Substitutions in a nanobody designed against a YlbF family regulator

The target, a YlbF family regulator from a Spirochaetota bacterium, possibly one domain of it: MSDIEDIKQKAYELANSIAEHPVATRYFSLLQQMNEDEEALQLLSRLVEHGKKLNQKMESGEIDIENDPVSVELREALIEKPLVKEFVTAQNEYLGLIKEIMEILHHRLNP

The starting nanobody, numbered sequentially along the chain: DVQLQASGGGSVQAGGSLRLSCVASQNVSDYTALGWYRQVPGSQRERVALILQGLLFYAGSVEGRFTISRDNAKNSIYLQMNNLKPEDSAVYYCRALGRHSYWGQGTQVTVSS

The two are predicted to dock like this:
Amino acid sequence: MSDIEDIKQKAYELANSIAEHPVATRYFSLLQQMNEDEEALQLLSRLVEHGKKLNQKMESGEIDIENDPVSVELREALIEKPLVKEFVTAQNEYLGLIKEIMEILHHRLNP
Amino acid sequence: DVQLQASGGGSVQAGGSLRLSCVASQNVSDYTALGWYRQVPGSQRERVALILQGLLFYAGSVEGRFTISRDNAKNSIYLQMNNLKPEDSAVYYCRALGRHSYWGQGTQVTVSS
């Protein structure tokens, strides 16, 4: 087995370990639930688009998020549809794990 | 607002294949979800396939026969349909899910026995 193929095999083993970790299993389980729930998908899309709009308002100096009508509506929708909040939380945790792994690789390869 | 242009429909005999294409006016990588839906007259649209967070989901009736894909360079979404059955006859719509649901115009698929 070539040295390159050995490196690839270790990458598969790492991926398997990640896939079995509760952070990953929770994320992928919630992703499947999102896939099965059209209302949740639409709410997630509204949340993502509103986040982009808030960034634009912050760049222009508009910062009254507490009284923004869309922000208020979305907060109430998230209370009624907790799956979306659970998914975003799980996604952040999963992506955080992936980021830490990538940082380990970067540190070891660029001392 | 994105504009979606679907194409590739047609008539085919059972067991045949078709490939649907959908060209978007904006970068398809910017959308939370991308999908293909179909509708038989008198029924609601049903989801056939979805790309969500880079993962692919299929309706049970088409799994193993249909493949959704995207080409970000061409701002396009595809549906490869193999081993077609008369039950697959419908108008097929592509969808991009962003601020709103954006739909292409339909393309007719007719599968004869």
């Amino acid at each position: 087995m070539s040295d390159i193929e050995d490196i690839k095999q270790k990458a598969y083993e790492l991926a398997n370990s990640i896939a079995e970790h509760p952070v990953a299993t929770r994320y992928f389980s919630l992703l499947q639930q999102m896939n099965e729930d059209e209302e949740a998908l639409q709410l997630l899309s509204r949340l993502v688009e509103h986040g982009k709009k808030l960034n634009q308002k912050m760049e222009s100096g508009e910062i009254d998020i507490e009284n923004d009508p869309v922000s208020v509506e979305l907060r109430e929708a998230l209370i009624e549809k907790p799956l979306v909040k659970e998914f975003v939380t799980a996604q952040n945790e999963y992506l955080g794990l992936i980021k830490e792994i990538m940082e380990i690789l970067h540190h070891r390869l660029n001392p | 607002d994105v504009q979606l242009q679907a194409s590739g429909g047609g008539s085919v005999q059972a067991g045949g294949s078709l490939r649907l294409s959908c060209v978007a006016s904006q970068n398809v990588s910017d959308y939370t979800a991308l999908g293909w839906y179909r509708q038989v007259p008198g029924s609601q649209r049903e989801r056939v396939a979805l790309i969500l967070q880079g993962l692919l989901f299929y309706a049970g009736s088409v799994e193993g026969r249909f493949t959704i894909s995207r080409d970000n360079a061409k701002n396009s979404i595809y549906l490869q349909m193999n081993n077609l059955k008369p039950e697959d006859s419908a108008v097929y719509y592509c969808r991009a899910l962003g601020r709103h649901s954006y739909w292409g115009q339909g393309t007719q698929v007719t599968v004869s026995s």

All structures and binding outcomes here were estimated by computation, and none was measured.

1. The first mutant carried L52I, Q53E and F57E, all in the binder's CDR2 loop. The starting design, our incumbent, had no reliable docked position, so the old residues had no assignable partners. Predicted affinity was lower. The mutant, now with two more acidic side chains, could not be placed reliably either.

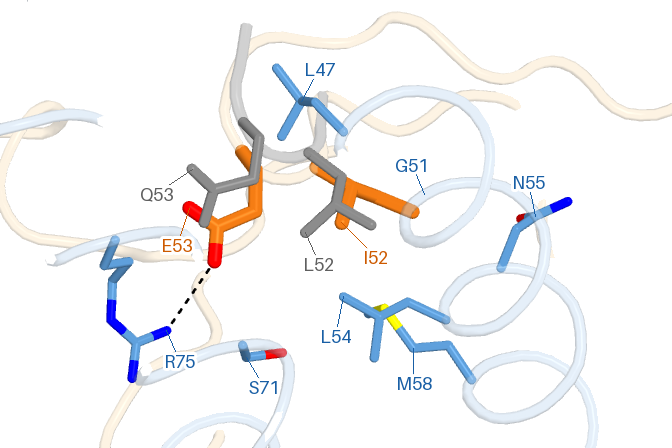
Q53E and L52I in superposed models near target Leu47, Leu54, Asn55 and Arg75, with old side chains gray, new ones orange and target residues blue. The close-ups each come from a single predicted structure, whose polar contacts are dashed; the description keeps to bonds found in a majority of the models.

2. L52P and L55I in CDR2 came with G98T in CDR3, again at positions without known contacts. The combination was computed to be unfavorable. Proline and β-branched residues restrict a backbone, but with no dependable pose, that explanation could not be checked.

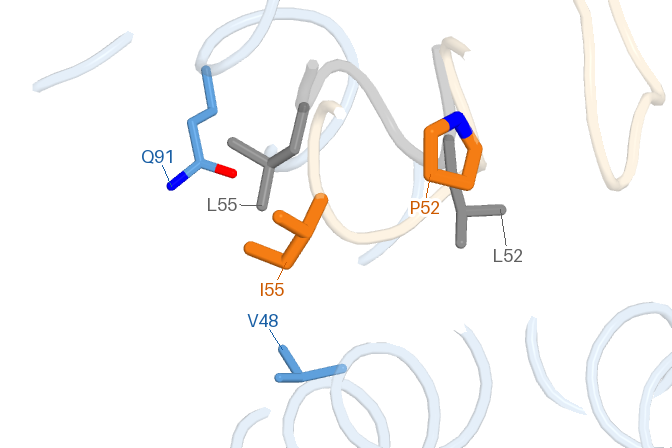
L52P and L55I in superposed models, with target Val48 and Gln91.

3. T32W put a large ring into CDR1, while F57E replaced one in CDR2 with a charge. Neither old residue had an established partner. Predicted affinity fell, and the binding mode stayed unresolved.

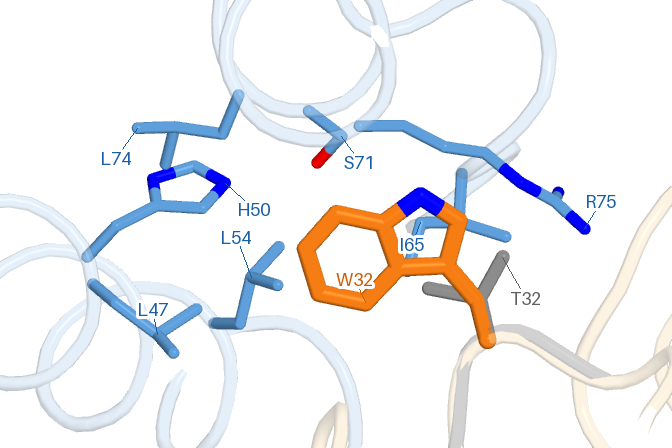
T32W in superposed models, near target Leu47, His50, Leu54 and Leu74.

4. F57Y added just a hydroxyl to the ring, and G98Q gave the CDR3 glycine a polar side chain. What the originals touched was unknown. This pair was computed to be unfavorable, and no convincing complex emerged to explain why.

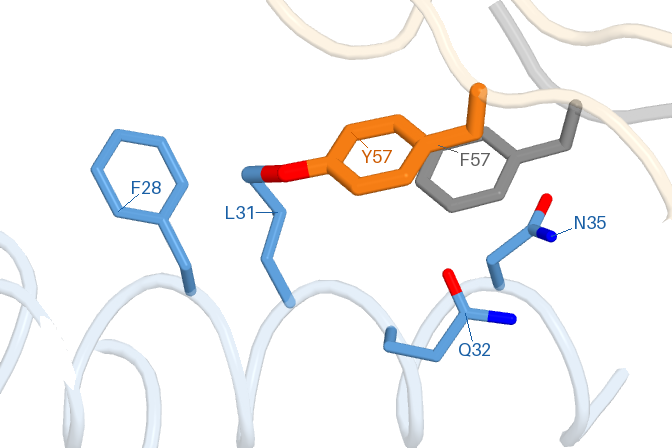
F57Y with target Phe28, Leu31, Gln32 and Asn35.

5. Next, T32S removed a methyl group and G98K added a positive charge, at two positions still without defined partners. The mutant had lower predicted affinity and an uncertain placement.

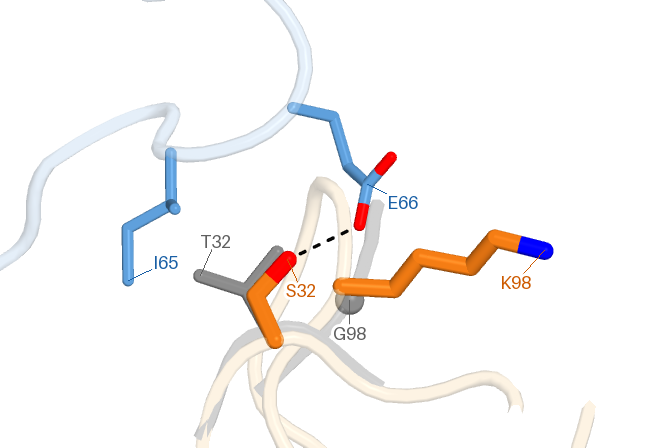
T32S and G98K in superposed models, with target Ile65 and Glu66.

6. L52M exchanged a branched hydrophobic side chain for a flexible one, alongside the small polar G98S. There were no trusted contacts to compare against. Modest as they were, the substitutions were computed to be unfavorable, and the docking remained unsettled.

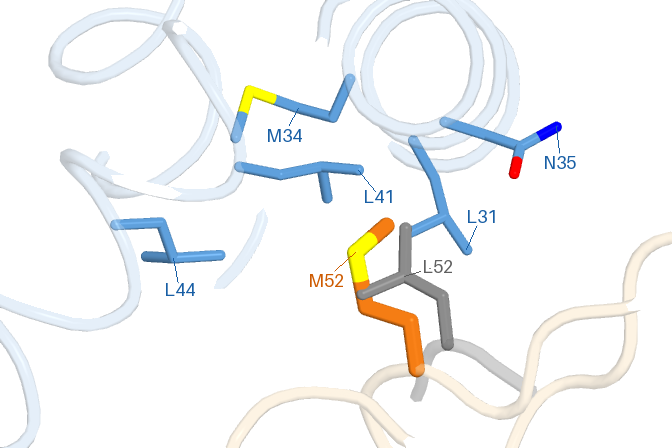
L52M with target Leu31, Met34, Asn35, Leu41 and Leu44.

7. F57I was combined with R95K and S101P in CDR3, replacing three residues whose partners were undetermined. Predicted affinity dropped. Without a credible pose, the lost ring, the altered cation and the proline could not be told apart as causes.

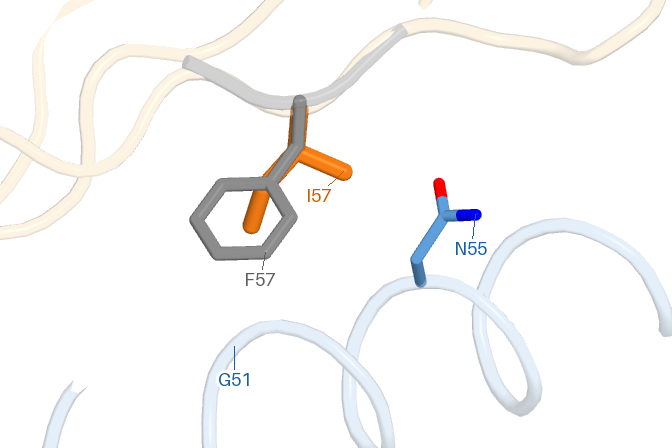
F57I in superposed models, with target Gly51 and Asn55.

8. T32K, F57N and R99N changed one residue in each CDR, none with an identified contact. The computed effect was unfavorable, and again no interface could be trusted.

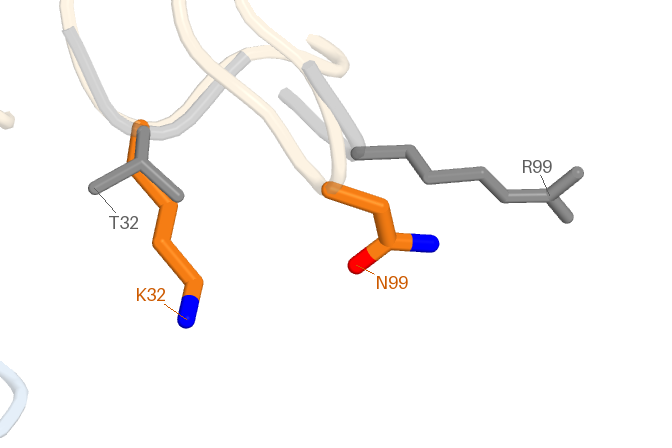
R99N and T32K in superposed models, with no target residue near enough to draw.

9. D30N removed a negative charge from CDR1, Q53R added a positive one to CDR2, and S101A removed a hydroxyl from CDR3. The old side chains had no known partners. This more positive mutant had lower predicted affinity and still no definite position on the target.

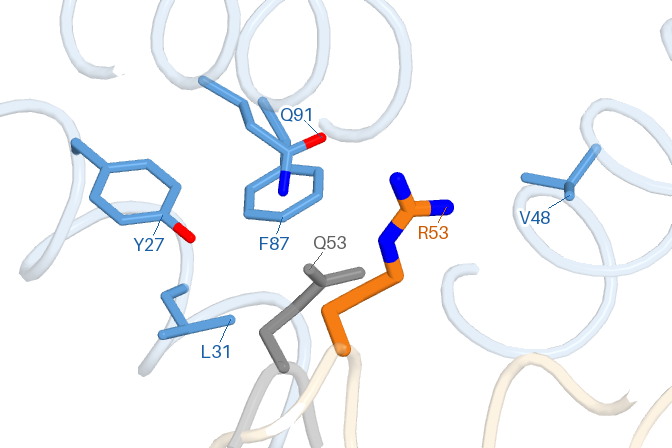
Q53R with target Tyr27, Leu31, Val48, Phe87 and Gln91.

10. L55Y stood alone, swapping a CDR2 leucine without assignable contacts for an aromatic residue. Predicted affinity was far higher, and this mutant became the incumbent. There was now a credible pose, with binder Tyr55 lying against Phe28 and Leu31 on a target helix. The broad ring probably covered this hydrophobic patch better than leucine could, anchoring the loop.

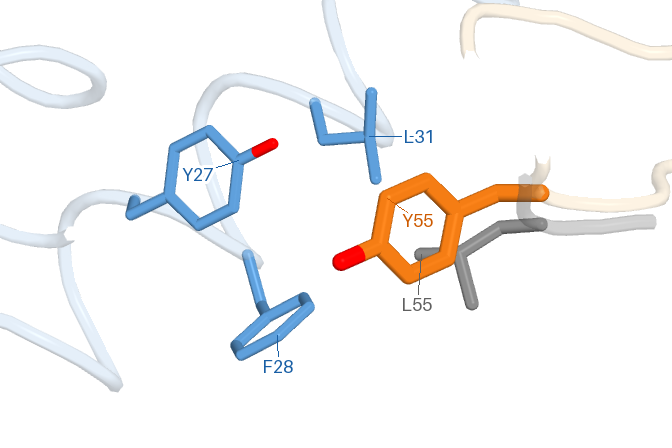
L55Y with target Tyr27, Phe28 and Leu31.

11. F57P replaced a CDR2 ring that, in the new incumbent, rested on target Leu31, Gln32 and Asn35. The substitution was computed to be unfavorable. Pro57 made no lasting contact, and the pose shifted. Binder Ala33 reached target Leu41, and the framework's Tyr37 and Arg47 gained hydrogen bonds to target Glu38 and the Met34 backbone, respectively. However, binder Thr32 left target Leu44, and binder Leu52 left target Leu31 and Met34. The gains apparently could not repay the lost packing.

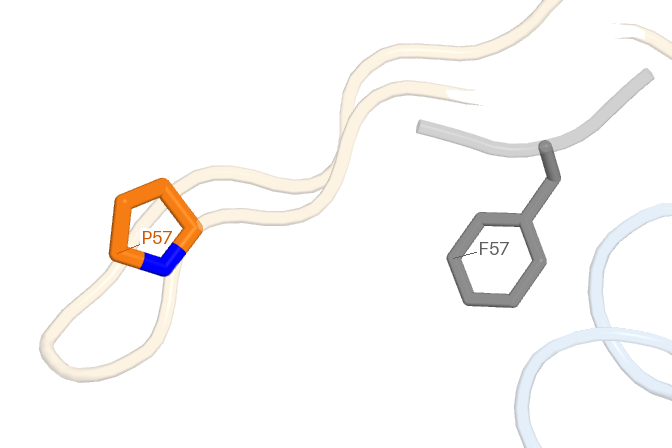
F57P in superposed models, with no target residue within drawing range.

12. R95N and L97V shortened two CDR3 side chains. Binder Arg95 had formed a salt bridge with target Glu38, and binder Leu97 had nestled against target Leu41, Gln42 and Ser45. Predicted affinity was far lower, and the pose became unreliable. Asparagine lacks the charge for that bridge and valine has less reach than leucine, so either or both might have been responsible.

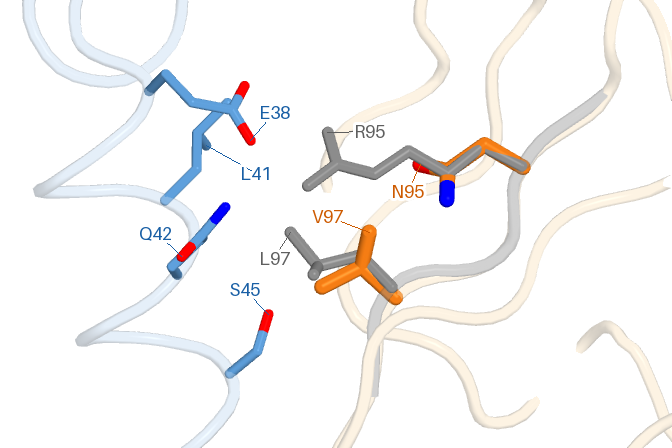
L97V and R95N in superposed models, with target Glu38, Leu41, Gln42 and Ser45.

13. F57T, by itself, put a small polar residue where binder Phe57 had covered target Leu31, Gln32 and Asn35. It was computed to be strongly unfavorable, and no dependable pose survived. Together with the proline mutant, this suggested that the site needed phenylalanine's broad nonpolar face.

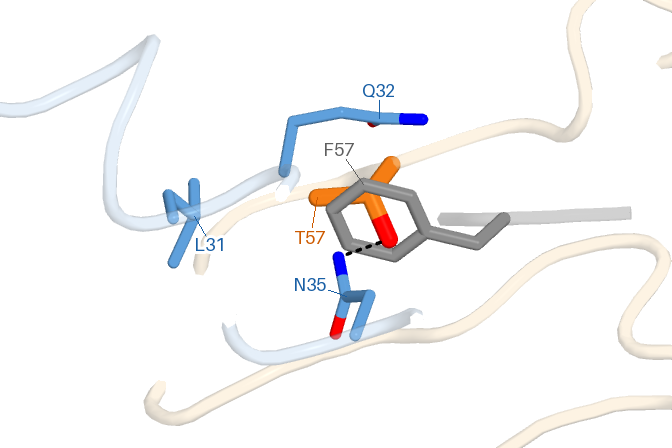
F57T with target Leu31, Gln32 and Asn35.

14. F57H offered that same patch a smaller, polar ring, together with L97Q and G98T. Binder Leu97 had lain against target Leu41, Gln42 and Ser45, while binder Gly98 only grazed target Ser45, Arg46 and Glu49. Predicted affinity fell sharply, and the docking was again uncertain. Making two packing residues more polar was a plausible cause, although the threonine might also have crowded the loop.

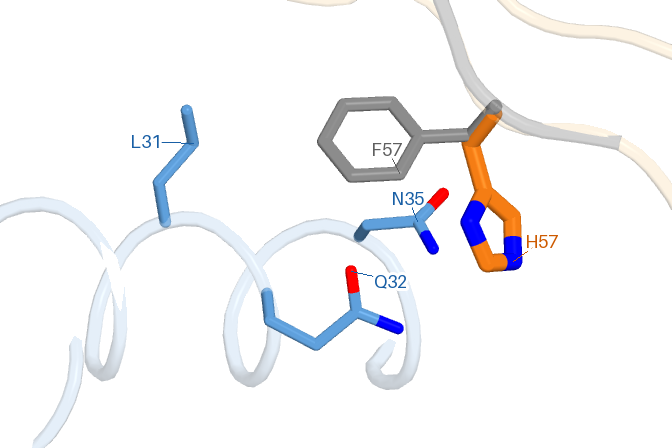
F57H in superposed models, with target Leu31, Gln32 and Asn35.

15. Y31F and T32A each removed a hydroxyl from CDR1. Binder Tyr31 had no persistent contact, whereas binder Thr32 sat against target Leu44 and Ser45. The pair was computed to be favorable and gave us a new incumbent. Phe31 still made no steady contact, but Ala32 kept both partners and added target Val48. Binder Asp30 gained a salt bridge to target Lys52, binder Tyr55 reached target Tyr27, and the backbone of binder Leu97 hydrogen-bonded to target Ser45, although binder Arg47 stopped packing against target Asn35. The smaller alanine may have let the loop settle closer, but neither substitution was tested alone.

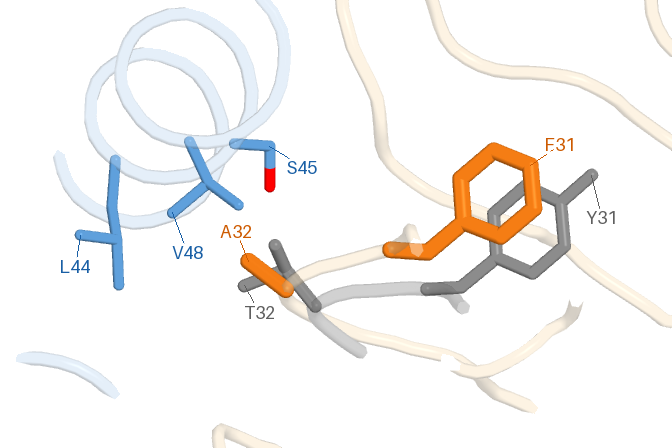
T32A and Y31F with target Leu44, Ser45 and Val48.

16. L97M changed a CDR3 leucine that now touched target Leu41 and bonded through its backbone to target Ser45. Predicted affinity was essentially unchanged, and the incumbent stayed. Met97 packed against target Leu41 and Gln42 but lacked the hydrogen bond, which looked like an even trade.

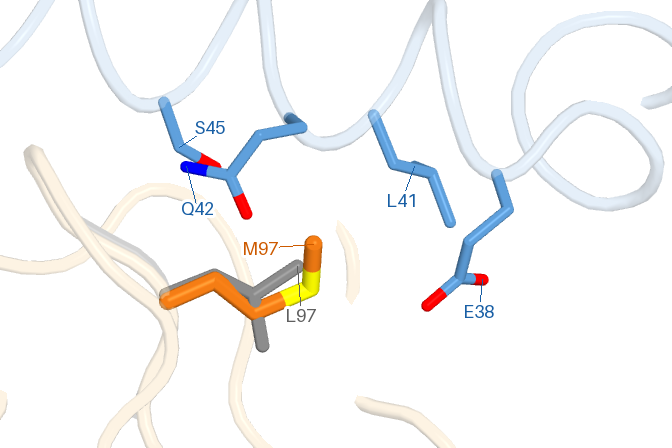
L97M with target Glu38, Leu41, Gln42 and Ser45.

17. L97M was then joined by A33V in CDR1 and R99H in CDR3. Binder Ala33 had only brushed target Ser45, Leu97 had its contacts with target Leu41 and Ser45, and Arg99 made a backbone hydrogen bond to target Glu49. Predicted affinity was higher, and all three were carried forward. Val33 and Met97 both packed against target Leu41, with Met97 also meeting target Gln42. His99 made backbone hydrogen bonds to target Gln42 and Glu49, and binder Gly98 added another to Gln42. Binder Arg47 gained a salt bridge to target Glu38, while binder Ala32 lost target Ser45. Since L97M alone was neutral, the gain probably required one or both of its companions, perhaps through fuller burial of Leu41 and a better seated CDR3.

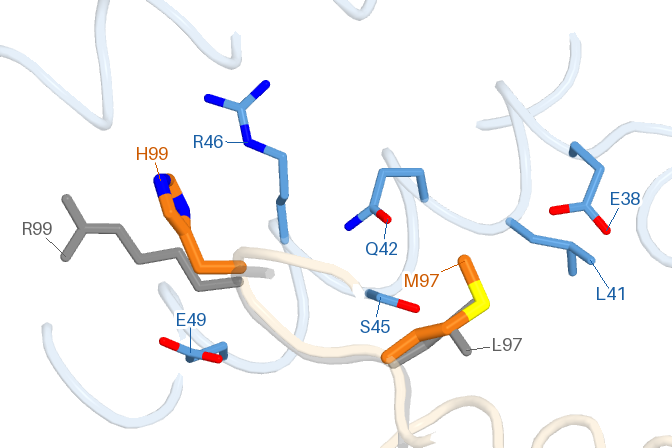
L97M and R99H with target Glu38, Leu41, Gln42, Ser45, Arg46 and Glu49.

18. V33I, F57M and R95S altered one contact in each CDR. Binder Val33 had touched target Leu41, Phe57 had covered target Leu31 and Asn35, and Arg95 had paired with target Glu38. The set was computed to be strongly unfavorable, leaving no trustworthy pose. Losing the ring and the salt bridge seemed the likelier causes, though the bulkier isoleucine could not be cleared.

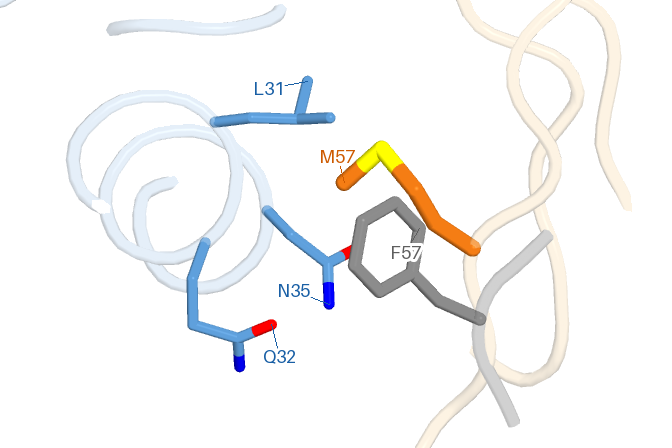
F57M with target Leu31, Gln32 and Asn35.

The best design overall was mutant 17, carrying Y31F, T32A, A33V, L55Y, L97M and R99H. It had a confidently modelled interface and far higher predicted affinity than the start.

Its sequence: DVQLQASGGGSVQAGGSLRLSCVASQNVSDFAVLGWYRQVPGSQRERVALILQGYLFYAGSVEGRFTISRDNAKNSIYLQMNNLKPEDSAVYYCRAMGHHSYWGQGTQVTVSS

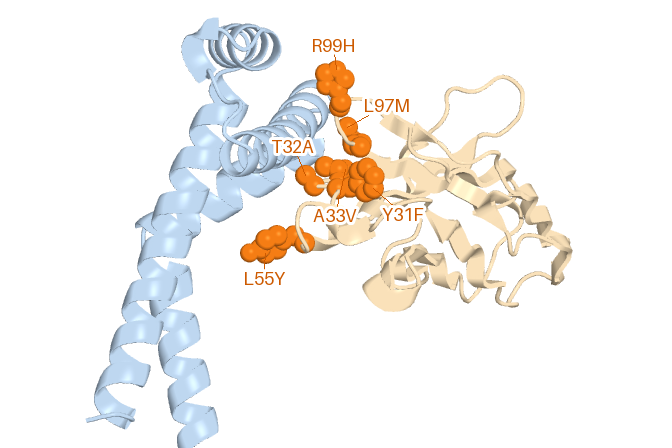
The whole final complex, with the target pale blue, the binder pale orange and side chains that differ from the start as orange spheres.

The predictions favored a binder that covered the target's exposed helical hydrophobic surface. The clearest preferences were in CDR2: tyrosine at binder position 55, against target Tyr27, Phe28 and Leu31, and phenylalanine at 57, against target Leu31 and Asn35. Binder Leu52 packed nearby on target Leu31, Met34, Asn35 and Leu41. The favored design also placed small nonpolar residues in CDR1, with Ala32 against target Leu44 and Val48 and Val33 against target Leu41. At binder position 97, leucine and methionine served about equally well over Leu41.

Polar partners surrounded that core. Target Glu38 was met by binder Arg95, Arg47 and Tyr37, target Lys52 by binder Asp30, and target Gln91 by binder Gln53. Binder Ser101 and backbone hydrogen bonds at positions 98 and 99 engaged target Gln42, with position 99 also reaching target Glu49. The predictions argued against replacing the ring at 57, particularly with proline or threonine. Less firmly, because these substitutions came only in combinations, they argued against removing the arginine at 95, putting a shorter or polar residue at 97, or adding a side chain at 98.